# Nanobody design review: bacterial DNA polymerase subunit beta

The starting design was a nanobody (VHH) that lay against a largely helical patch of bacterial DNA polymerase subunit beta, using both its CDR loops and its framework. All structures and outcomes here were computed, and none was tested in the laboratory.

Target sequence, possibly a single domain of the protein: MNKSEALRFFEEHRQVLVGRFGIKRLALFGSVVRDQADKDSDLDVLVEFEPGNPYRRYFDLLFYLEDQLHCPIDLVCADAVRPQILPYIEKEALYVA

Starting nanobody: QVQLVQSGGGLVQAGGSLRLSCAASVRISDSEVVGWYRQAPGKQRELVADISGGDNRNYADSGKGRFTISRDNAKNTVYLQMNRLKPEDTAVYYCHAWDLARVQFLAWGQGTQVTVSS

Predicted complex (target, then binder):
Amino acid sequence: MNKSEALRFFEEHRQVLVGRFGIKRLALFGSVVRDQADKDSDLDVLVEFEPGNPYRRYFDLLFYLEDQLHCPIDLVCADAVRPQILPYIEKEALYVA
Amino acid sequence: QVQLVQSGGGLVQAGGSLRLSCAASVRISDSEVVGWYRQAPGKQRELVADISGGDNRNYADSGKGRFTISRDNAKNTVYLQMNRLKPEDTAVYYCHAWDLARVQFLAWGQGTQVTVSS
């Protein structure tokens, strides 16, 4: 999965993602965003859900992305990111929803 | 780092029973959910059951009344008892863990095949 393919998918599916999964913000980061991904690279996705318990929504979103994109997805809730790591992710994050 | 090691599964005739086990490498706290998803060939993964602190149990409709999830805190193990098995229950079963307090996925188990013959 390269950067252009990822951006096209998220642009086309934005309304489904926000509406079905209750997403406040969604960002890409990591090697795909840096144009350094190869065929074995995970797609790194940062998600901030609307308020409420995200447990089921996390897996529903994960499975949706895996089924649509056919690549490994590393899905991380923003609330779970360690404070010392968050600035590094945010510097490269590309918000797509 | 939590590791989940699954055991149980295998081949069974319709109407039979199996018990799946999911053993955690560290103590499972009351704020953690442990449960099972399954995936049949060509189908989406679906929740089967989960359990959390206070013995809060949830079951998907497909196994409700036939499946029982339970937890043994002394062994850090969650069990899925599956009774009256049907060919439609044939799938790979994956246990998983989620930390409610940290809002964080913890681990998948390695998967185990369940095959129910008619």

Residues are numbered sequentially along each chain, not by an antibody scheme. In the nanobody's CDR3, Trp98 lay against target Pro54, Tyr55, Tyr58 and Phe59, with Phe105 also covering the last two. Val103 reached target Pro54, Cys77 and Asp79, and Gln104 rested on target Ala80. Binder Asp50 and His96 each hydrogen-bonded to target Tyr55, which binder Val33 also touched.

From the framework, Tyr37 and Trp108 covered target Phe59 and Phe63, and Leu47 met target Arg56. Binder Arg45 lay on target Phe63 and formed a salt bridge with Glu66, while binder Gln44 hydrogen-bonded to target Asp67.

Every substitution below was in the nanobody. Each variant was built from the running best, initially the starting design, and compared with it.

## 1. p.Asp50His, p.Trp98Tyr and p.Arg102Gly

The variant combining p.Asp50His, p.Trp98Tyr and p.Arg102Gly was far inferior by the score. It could not be placed reliably on the target, so its contacts were unknown. It had replaced a hydrogen-bond partner of target Tyr55 in CDR2, the large ring at the center of CDR3, and an arginine that only grazed target Asp79 and Ala80. No single substitution could be blamed.

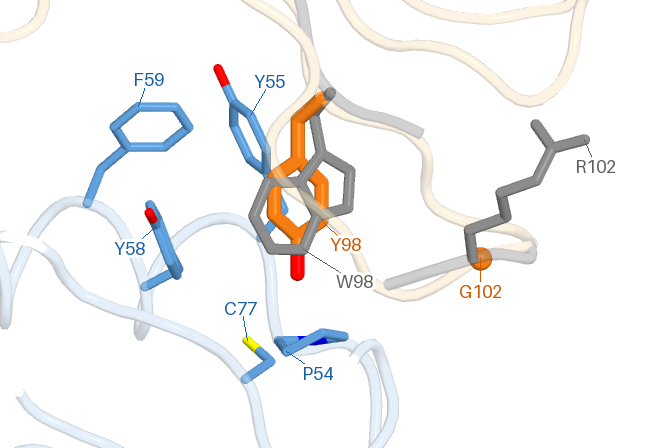
Close-up of p.Trp98Tyr and p.Arg102Gly with target Pro54, Tyr55, Tyr58, Phe59 and Cys77, showing old side chains in gray, new ones in orange and target residues in blue. Each close-up shows one of several predicted models, with close polar atoms joined by dashes; some don't hold up in repeat predictions, and the text doesn't count them.

## 2. p.Gln104Trp

With p.Gln104Trp, predicted affinity was much lower. The CDR3 glutamine had rested on target Ala80, whereas the tryptophan variant had no dependable binding pose. A bulky, rigid indole may have been hard to fit where a slender, flexible side chain had lain against a helix.

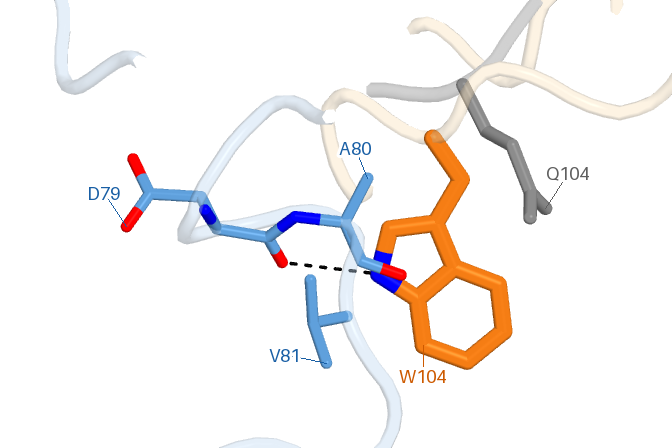
Position 104 with p.Gln104Trp, beside target Asp79, Ala80 and Val81.

## 3. p.Val33Leu

The CDR1 substitution p.Val33Leu was markedly inferior by the score. Valine had packed against target Tyr55, and with leucine the nanobody's placement became uncertain. Both are hydrophobic, so shape was the likelier cause: leucine reaches farther and may have crowded the tyrosine.

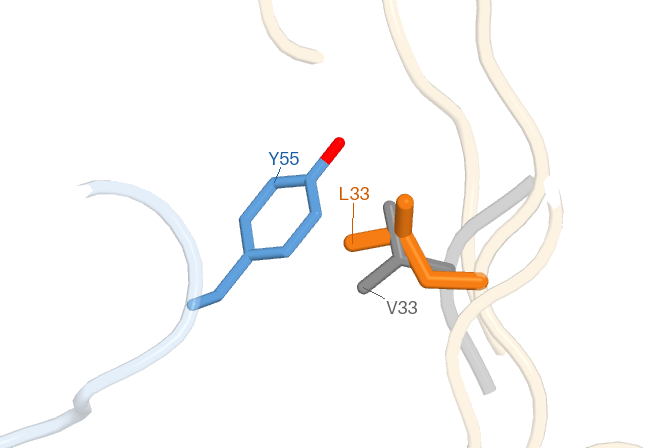
The p.Val33Leu site and target Tyr55.

## 4. p.Leu100Phe

Predicted affinity was higher with p.Leu100Phe, and this variant became the running best. The CDR3 leucine had only brushed the target's loop residue Asn53, while phenylalanine packed against target Tyr55. Binder His96 also gained packing on that tyrosine, although Val103 lost touch with target Pro54. Fuller coverage of the tyrosine ring plausibly helped in this version of the loop.

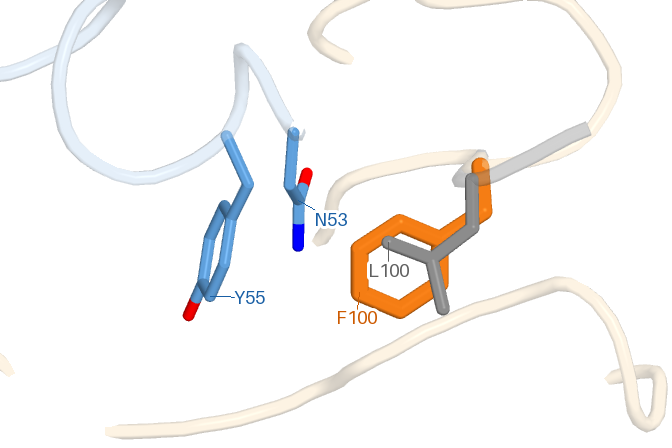
Close-up of p.Leu100Phe with target Asn53 and Tyr55.

## 5. p.Trp98Phe

Introducing p.Trp98Phe gave a much lower predicted affinity. The smaller ring touched the same target residues as tryptophan had: Pro54, Tyr55, Tyr58 and Phe59. Around it, however, binder Asp50 lost its hydrogen bond to target Tyr55, Phe100 came off that tyrosine, and Val103 returned to target Pro54. These shifts suggested that, with these neighbors, the smaller ring left the loop less well seated.

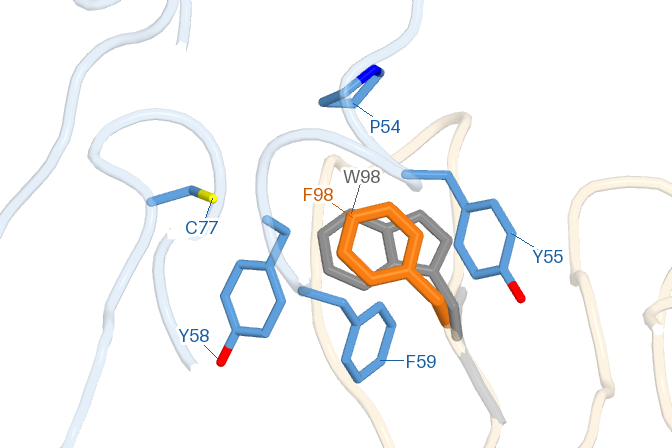
The p.Trp98Phe substitution among target Pro54, Tyr55, Tyr58, Phe59 and Cys77.

## 6. p.Glu32Ile, p.Trp98Phe and p.Val103Ser

Together, p.Glu32Ile, p.Trp98Phe and p.Val103Ser were superior by the score, and all three were carried forward in the new running best. Phe98 kept the tryptophan's partners. Ser103 stayed against target Cys77 and hydrogen-bonded to target Asp79, which valine could only pack against. Position 32 in CDR1 had no consistent target contact before or after, and Phe100 again left target Tyr55.

Since p.Trp98Phe alone had done poorly, one or both of its companions made the difference. A hydroxyl suits a neighboring carboxylate, which made serine an appealing explanation, but its effect was not separated from that of Ile32.

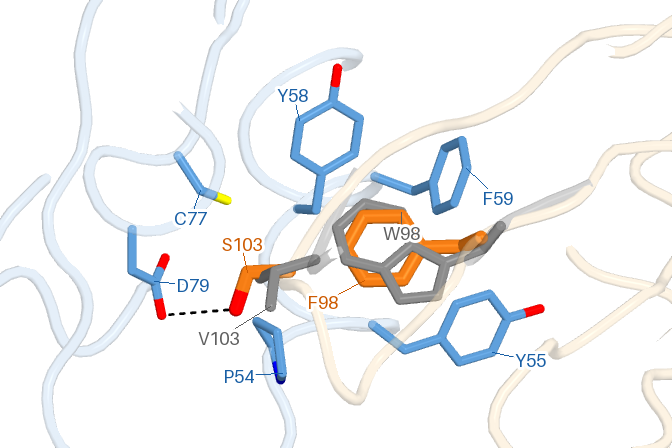
Close-up of p.Trp98Phe and p.Val103Ser with target Pro54, Tyr55, Tyr58, Phe59, Cys77 and Asp79.

## 7. p.Gln104Ala

The p.Gln104Ala variant was far inferior by the score. Glutamine's contact with target Ala80 had looked modest, yet trimming it to a methyl group left no trustworthy pose. With both a larger and a smaller replacement having fared badly, glutamine's length or polar tip probably mattered, either for meeting the target or for shaping CDR3.

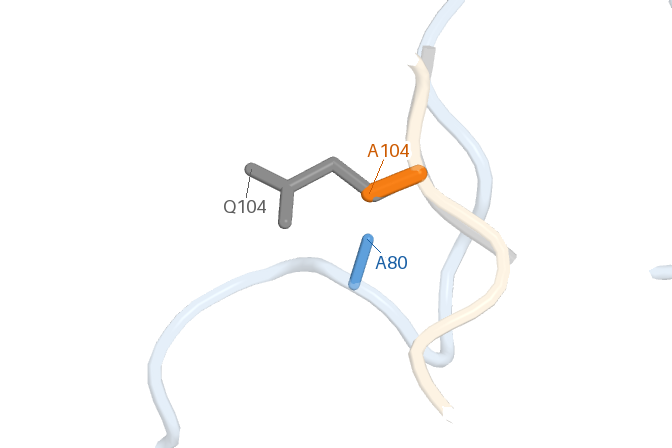
The p.Gln104Ala site next to target Ala80.

## 8. p.Ser103Ile

Predicted affinity was considerably lower after p.Ser103Ile. Isoleucine packed against target Pro54, Cys77 and Asp79, and binder Phe100 regained target Tyr55, but serine's hydrogen bond to Asp79 was gone. Broader contact thus brought no benefit. A branched, nonpolar side chain may have sat awkwardly between the loop backbone and the target's carboxylate.

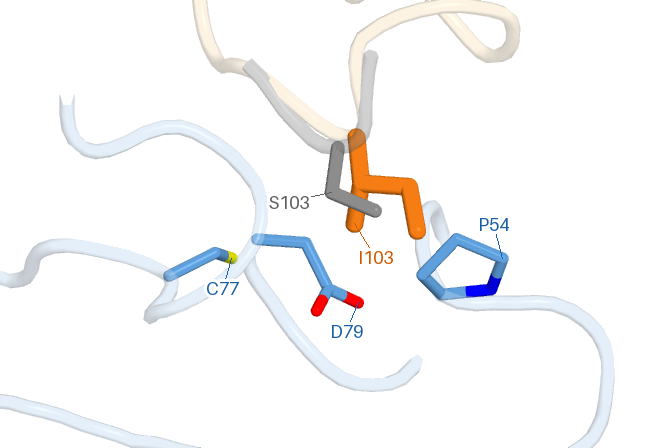
Close-up of p.Ser103Ile with target Pro54, Cys77 and Asp79.

## 9. p.Phe98Arg

By the score, p.Phe98Arg was greatly inferior to the running best. Phenylalanine had nestled among target Pro54, Tyr55, Tyr58 and Phe59, and the arginine variant found no convincing placement. Although arginine can stack on aromatic rings, burying its charge in this mostly nonpolar cluster was probably costly.

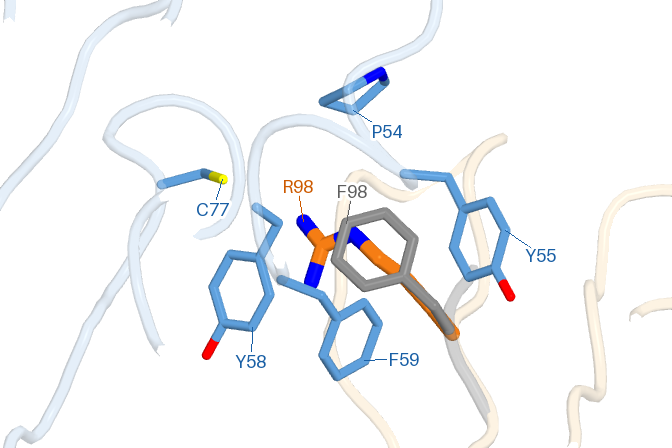
The p.Phe98Arg variant laid onto the earlier design's pose, with target Pro54, Tyr55, Tyr58, Phe59 and Cys77.

## 10. p.Ser103Gly

For p.Ser103Gly, predicted affinity was much lower. Serine had touched target Cys77 and hydrogen-bonded to Asp79, while the glycine variant's position on the target was unresolved. Glycine removes the side chain and frees the backbone, so lost packing, a looser CDR3 or both could have been responsible.

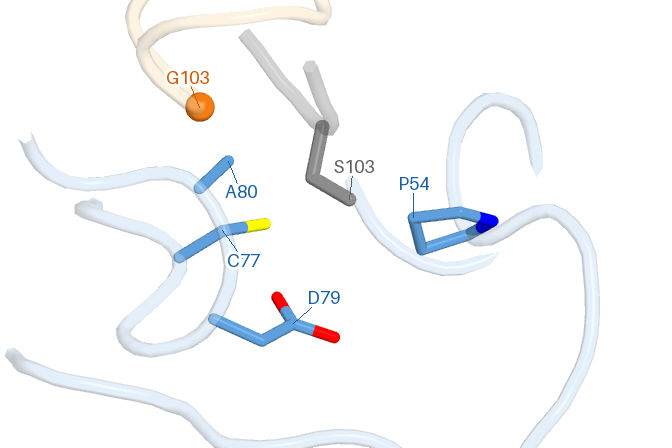
Position 103 with p.Ser103Gly, near target Pro54, Cys77, Asp79 and Ala80.

## 11. p.Asp50Thr, p.Phe100Gln and p.Phe105Leu

Combining p.Asp50Thr, p.Phe100Gln and p.Phe105Leu left predicted affinity about level, and the running best was retained. Thr50 packed against target Tyr55 as aspartate had. Gln100 hydrogen-bonded to target Asn53, where phenylalanine had simply packed, and Leu105 preserved the contacts with target Tyr58 and Phe59. Each replacement appeared able to serve its site, though gains and losses could have canceled.

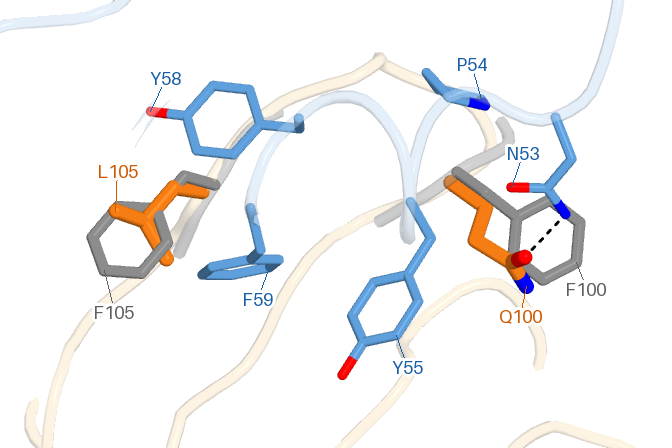
Close-up of p.Phe105Leu and p.Phe100Gln with target Asn53, Pro54, Tyr55, Tyr58 and Phe59.

## 12. p.Phe98Tyr, p.Phe100Leu and p.Ser103Ile

The set of p.Phe98Tyr, p.Phe100Leu and p.Ser103Ile proved far inferior by the score. Tyr98 held target Tyr55, Tyr58 and Phe59 but lost Pro54, and Leu100 lay on target Tyr55 rather than Asn53. Ile103 again traded the hydrogen bond to target Asp79 for wider packing. Isoleucine had already been harmful alone, so this result said little about the other two substitutions.

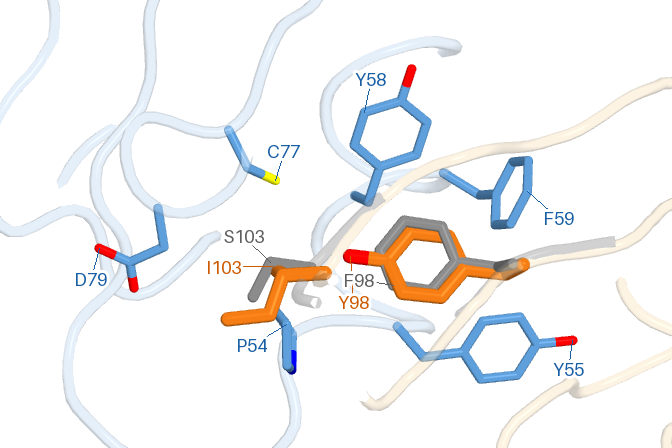
The p.Phe98Tyr and p.Ser103Ile sites with target Pro54, Tyr55, Tyr58, Phe59, Cys77 and Asp79.

## 13. p.Phe100Leu

On its own, p.Phe100Leu gave a higher predicted affinity and became the running best. Phenylalanine had been packing against target Asn53, whereas leucine only skimmed Asn53, Pro54 and Tyr55. Binder Ser103 also lost its hydrogen bond to target Asp79, so the contacts did not explain the gain.

This reversed the substitution adopted in variant 4. The preference at position 100 evidently depended on the rest of the nanobody, perhaps because phenylalanine no longer reached target Tyr55 after variant 6.

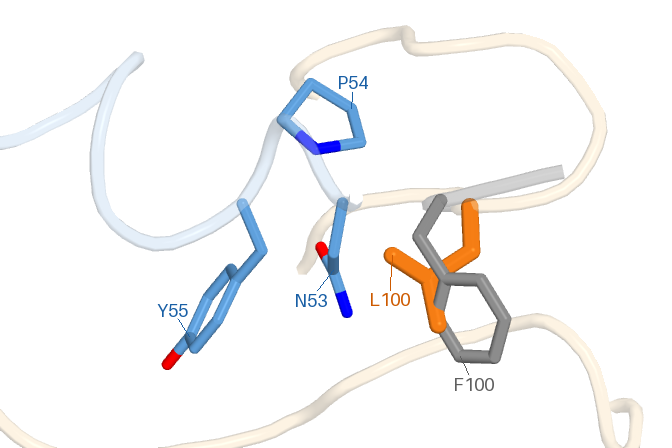
Close-up of p.Phe100Leu with target Asn53, Pro54 and Tyr55.

## 14. p.Asp50Leu

The substitution p.Asp50Leu was substantially inferior by the score. Both side chains packed against target Tyr55, so the contacts offered no clear cause. Threonine had been tolerated here in combination, hinting that a compact polar residue suited the surroundings of the tyrosine's hydroxyl better than a purely hydrophobic one.

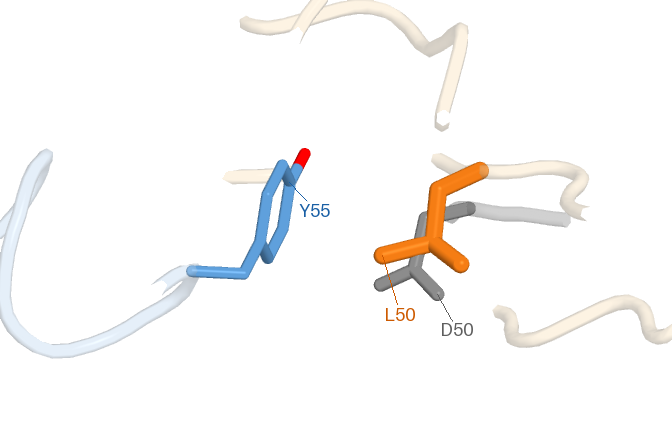
The p.Asp50Leu site beside target Tyr55.

## 15. p.Ser103His

Predicted affinity was essentially unchanged by p.Ser103His, which was not carried forward. Serine had been touching only target Cys77, while histidine packed against Pro54, Cys77 and Asp79 and hydrogen-bonded to the last. Binder Asp50 recovered its hydrogen bond to target Tyr55, but Gln104 lost target Ala80, possibly offsetting the gains. The site could accommodate a polar ring, so size alone was unlikely to explain the isoleucine result.

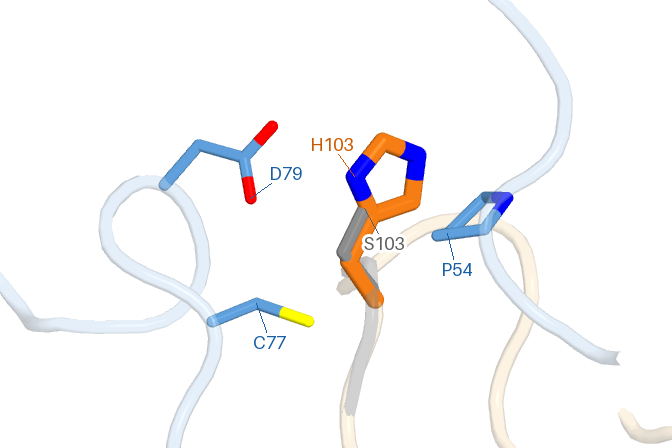
Close-up of p.Ser103His with target Pro54, Cys77 and Asp79.

## 16. p.Phe98Tyr, p.Leu100Ile and p.Arg102Gln

The variant carrying p.Phe98Tyr, p.Leu100Ile and p.Arg102Gln had a lower predicted affinity. Tyr98 kept phenylalanine's partners, Ile100 settled against target Asn53, and Gln102 remained as peripheral to target Asp79 and Ala80 as arginine had been. Binder Ser103 even regained its hydrogen bond to Asp79, leaving no obvious reason for the decline. Every variant with Tyr98 had lost ground, but none tested it alone.

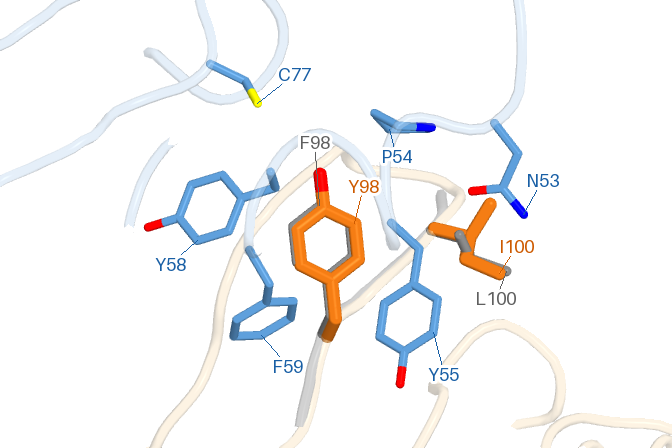
The p.Phe98Tyr and p.Leu100Ile sites with target Asn53, Pro54, Tyr55, Tyr58, Phe59 and Cys77.

## 17. p.Ser103Ala

With p.Ser103Ala, the design was comparable by the score, and serine was kept. Alanine touched target Cys77 just as serine did, indicating that the hydroxyl was dispensable in this background. Set beside the glycine result, this suggested that a single side-chain carbon was enough to maintain the packing or restrain the loop.

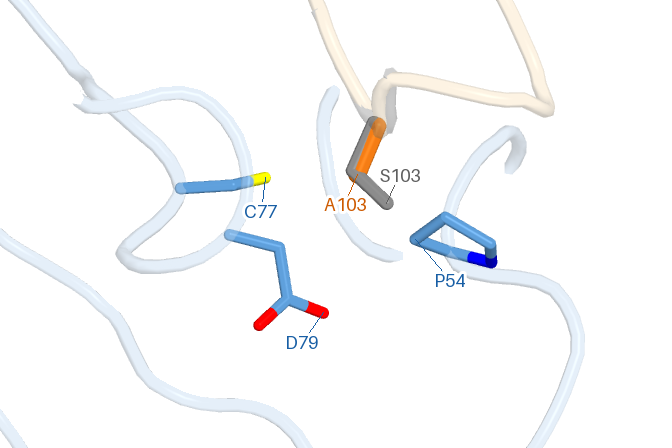
Close-up of p.Ser103Ala with target Pro54, Cys77 and Asp79.

## The final design

The best design overall was variant 13, with a confidently modeled interface and a far higher predicted affinity than the start. It differed from the starting nanobody by p.Glu32Ile, p.Trp98Phe and p.Val103Ser, position 100 having returned to leucine.

Final nanobody: QVQLVQSGGGLVQAGGSLRLSCAASVRISDSIVVGWYRQAPGKQRELVADISGGDNRNYADSGKGRFTISRDNAKNTVYLQMNRLKPEDTAVYYCHAFDLARSQFLAWGQGTQVTVSS

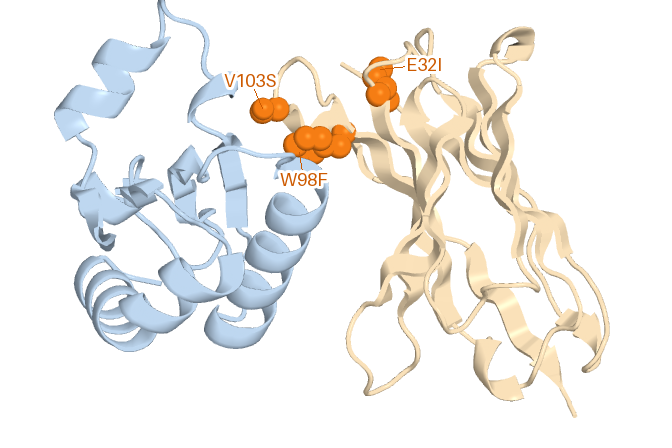
The whole final complex, with the target in pale blue, the nanobody in pale orange and the side chains that differ from the start as orange spheres.

## What the target wants from a binder

The predictions favored nonpolar coverage of the target's helical Pro54, Tyr55, Tyr58, Phe59 and Phe63. Binder Phe98 and Phe105 supplied it from CDR3 and Tyr37 and Trp108 from the framework, while His96 hydrogen-bonded to target Tyr55. At the edge, binder Leu47 met target Arg56, and Arg45 formed salt bridges with target Glu66 and Asp67. The framework residues and His96 were never varied, so their importance was inferred from contacts alone.

Position 98 favored an aromatic ring, with phenylalanine paying off only alongside Ile32 and Ser103. Around target Tyr55, the preferred residues were a compact valine at binder position 33 and a small polar side chain at 50. Facing target Cys77 and Asp79, position 103 accepted serine, alanine or histidine, while position 104 favored glutamine against target Ala80. The best choice at position 100 depended on its neighbors and was leucine in the final setting.

The predictions argued against leucine at binder positions 33 and 50, arginine at 98, glycine or isoleucine at 103, and tryptophan or alanine at 104, with tyrosine at 98 remaining suspect. Added contacts were an unreliable guide to predicted affinity, and the favored CDR3 residues were those that worked together.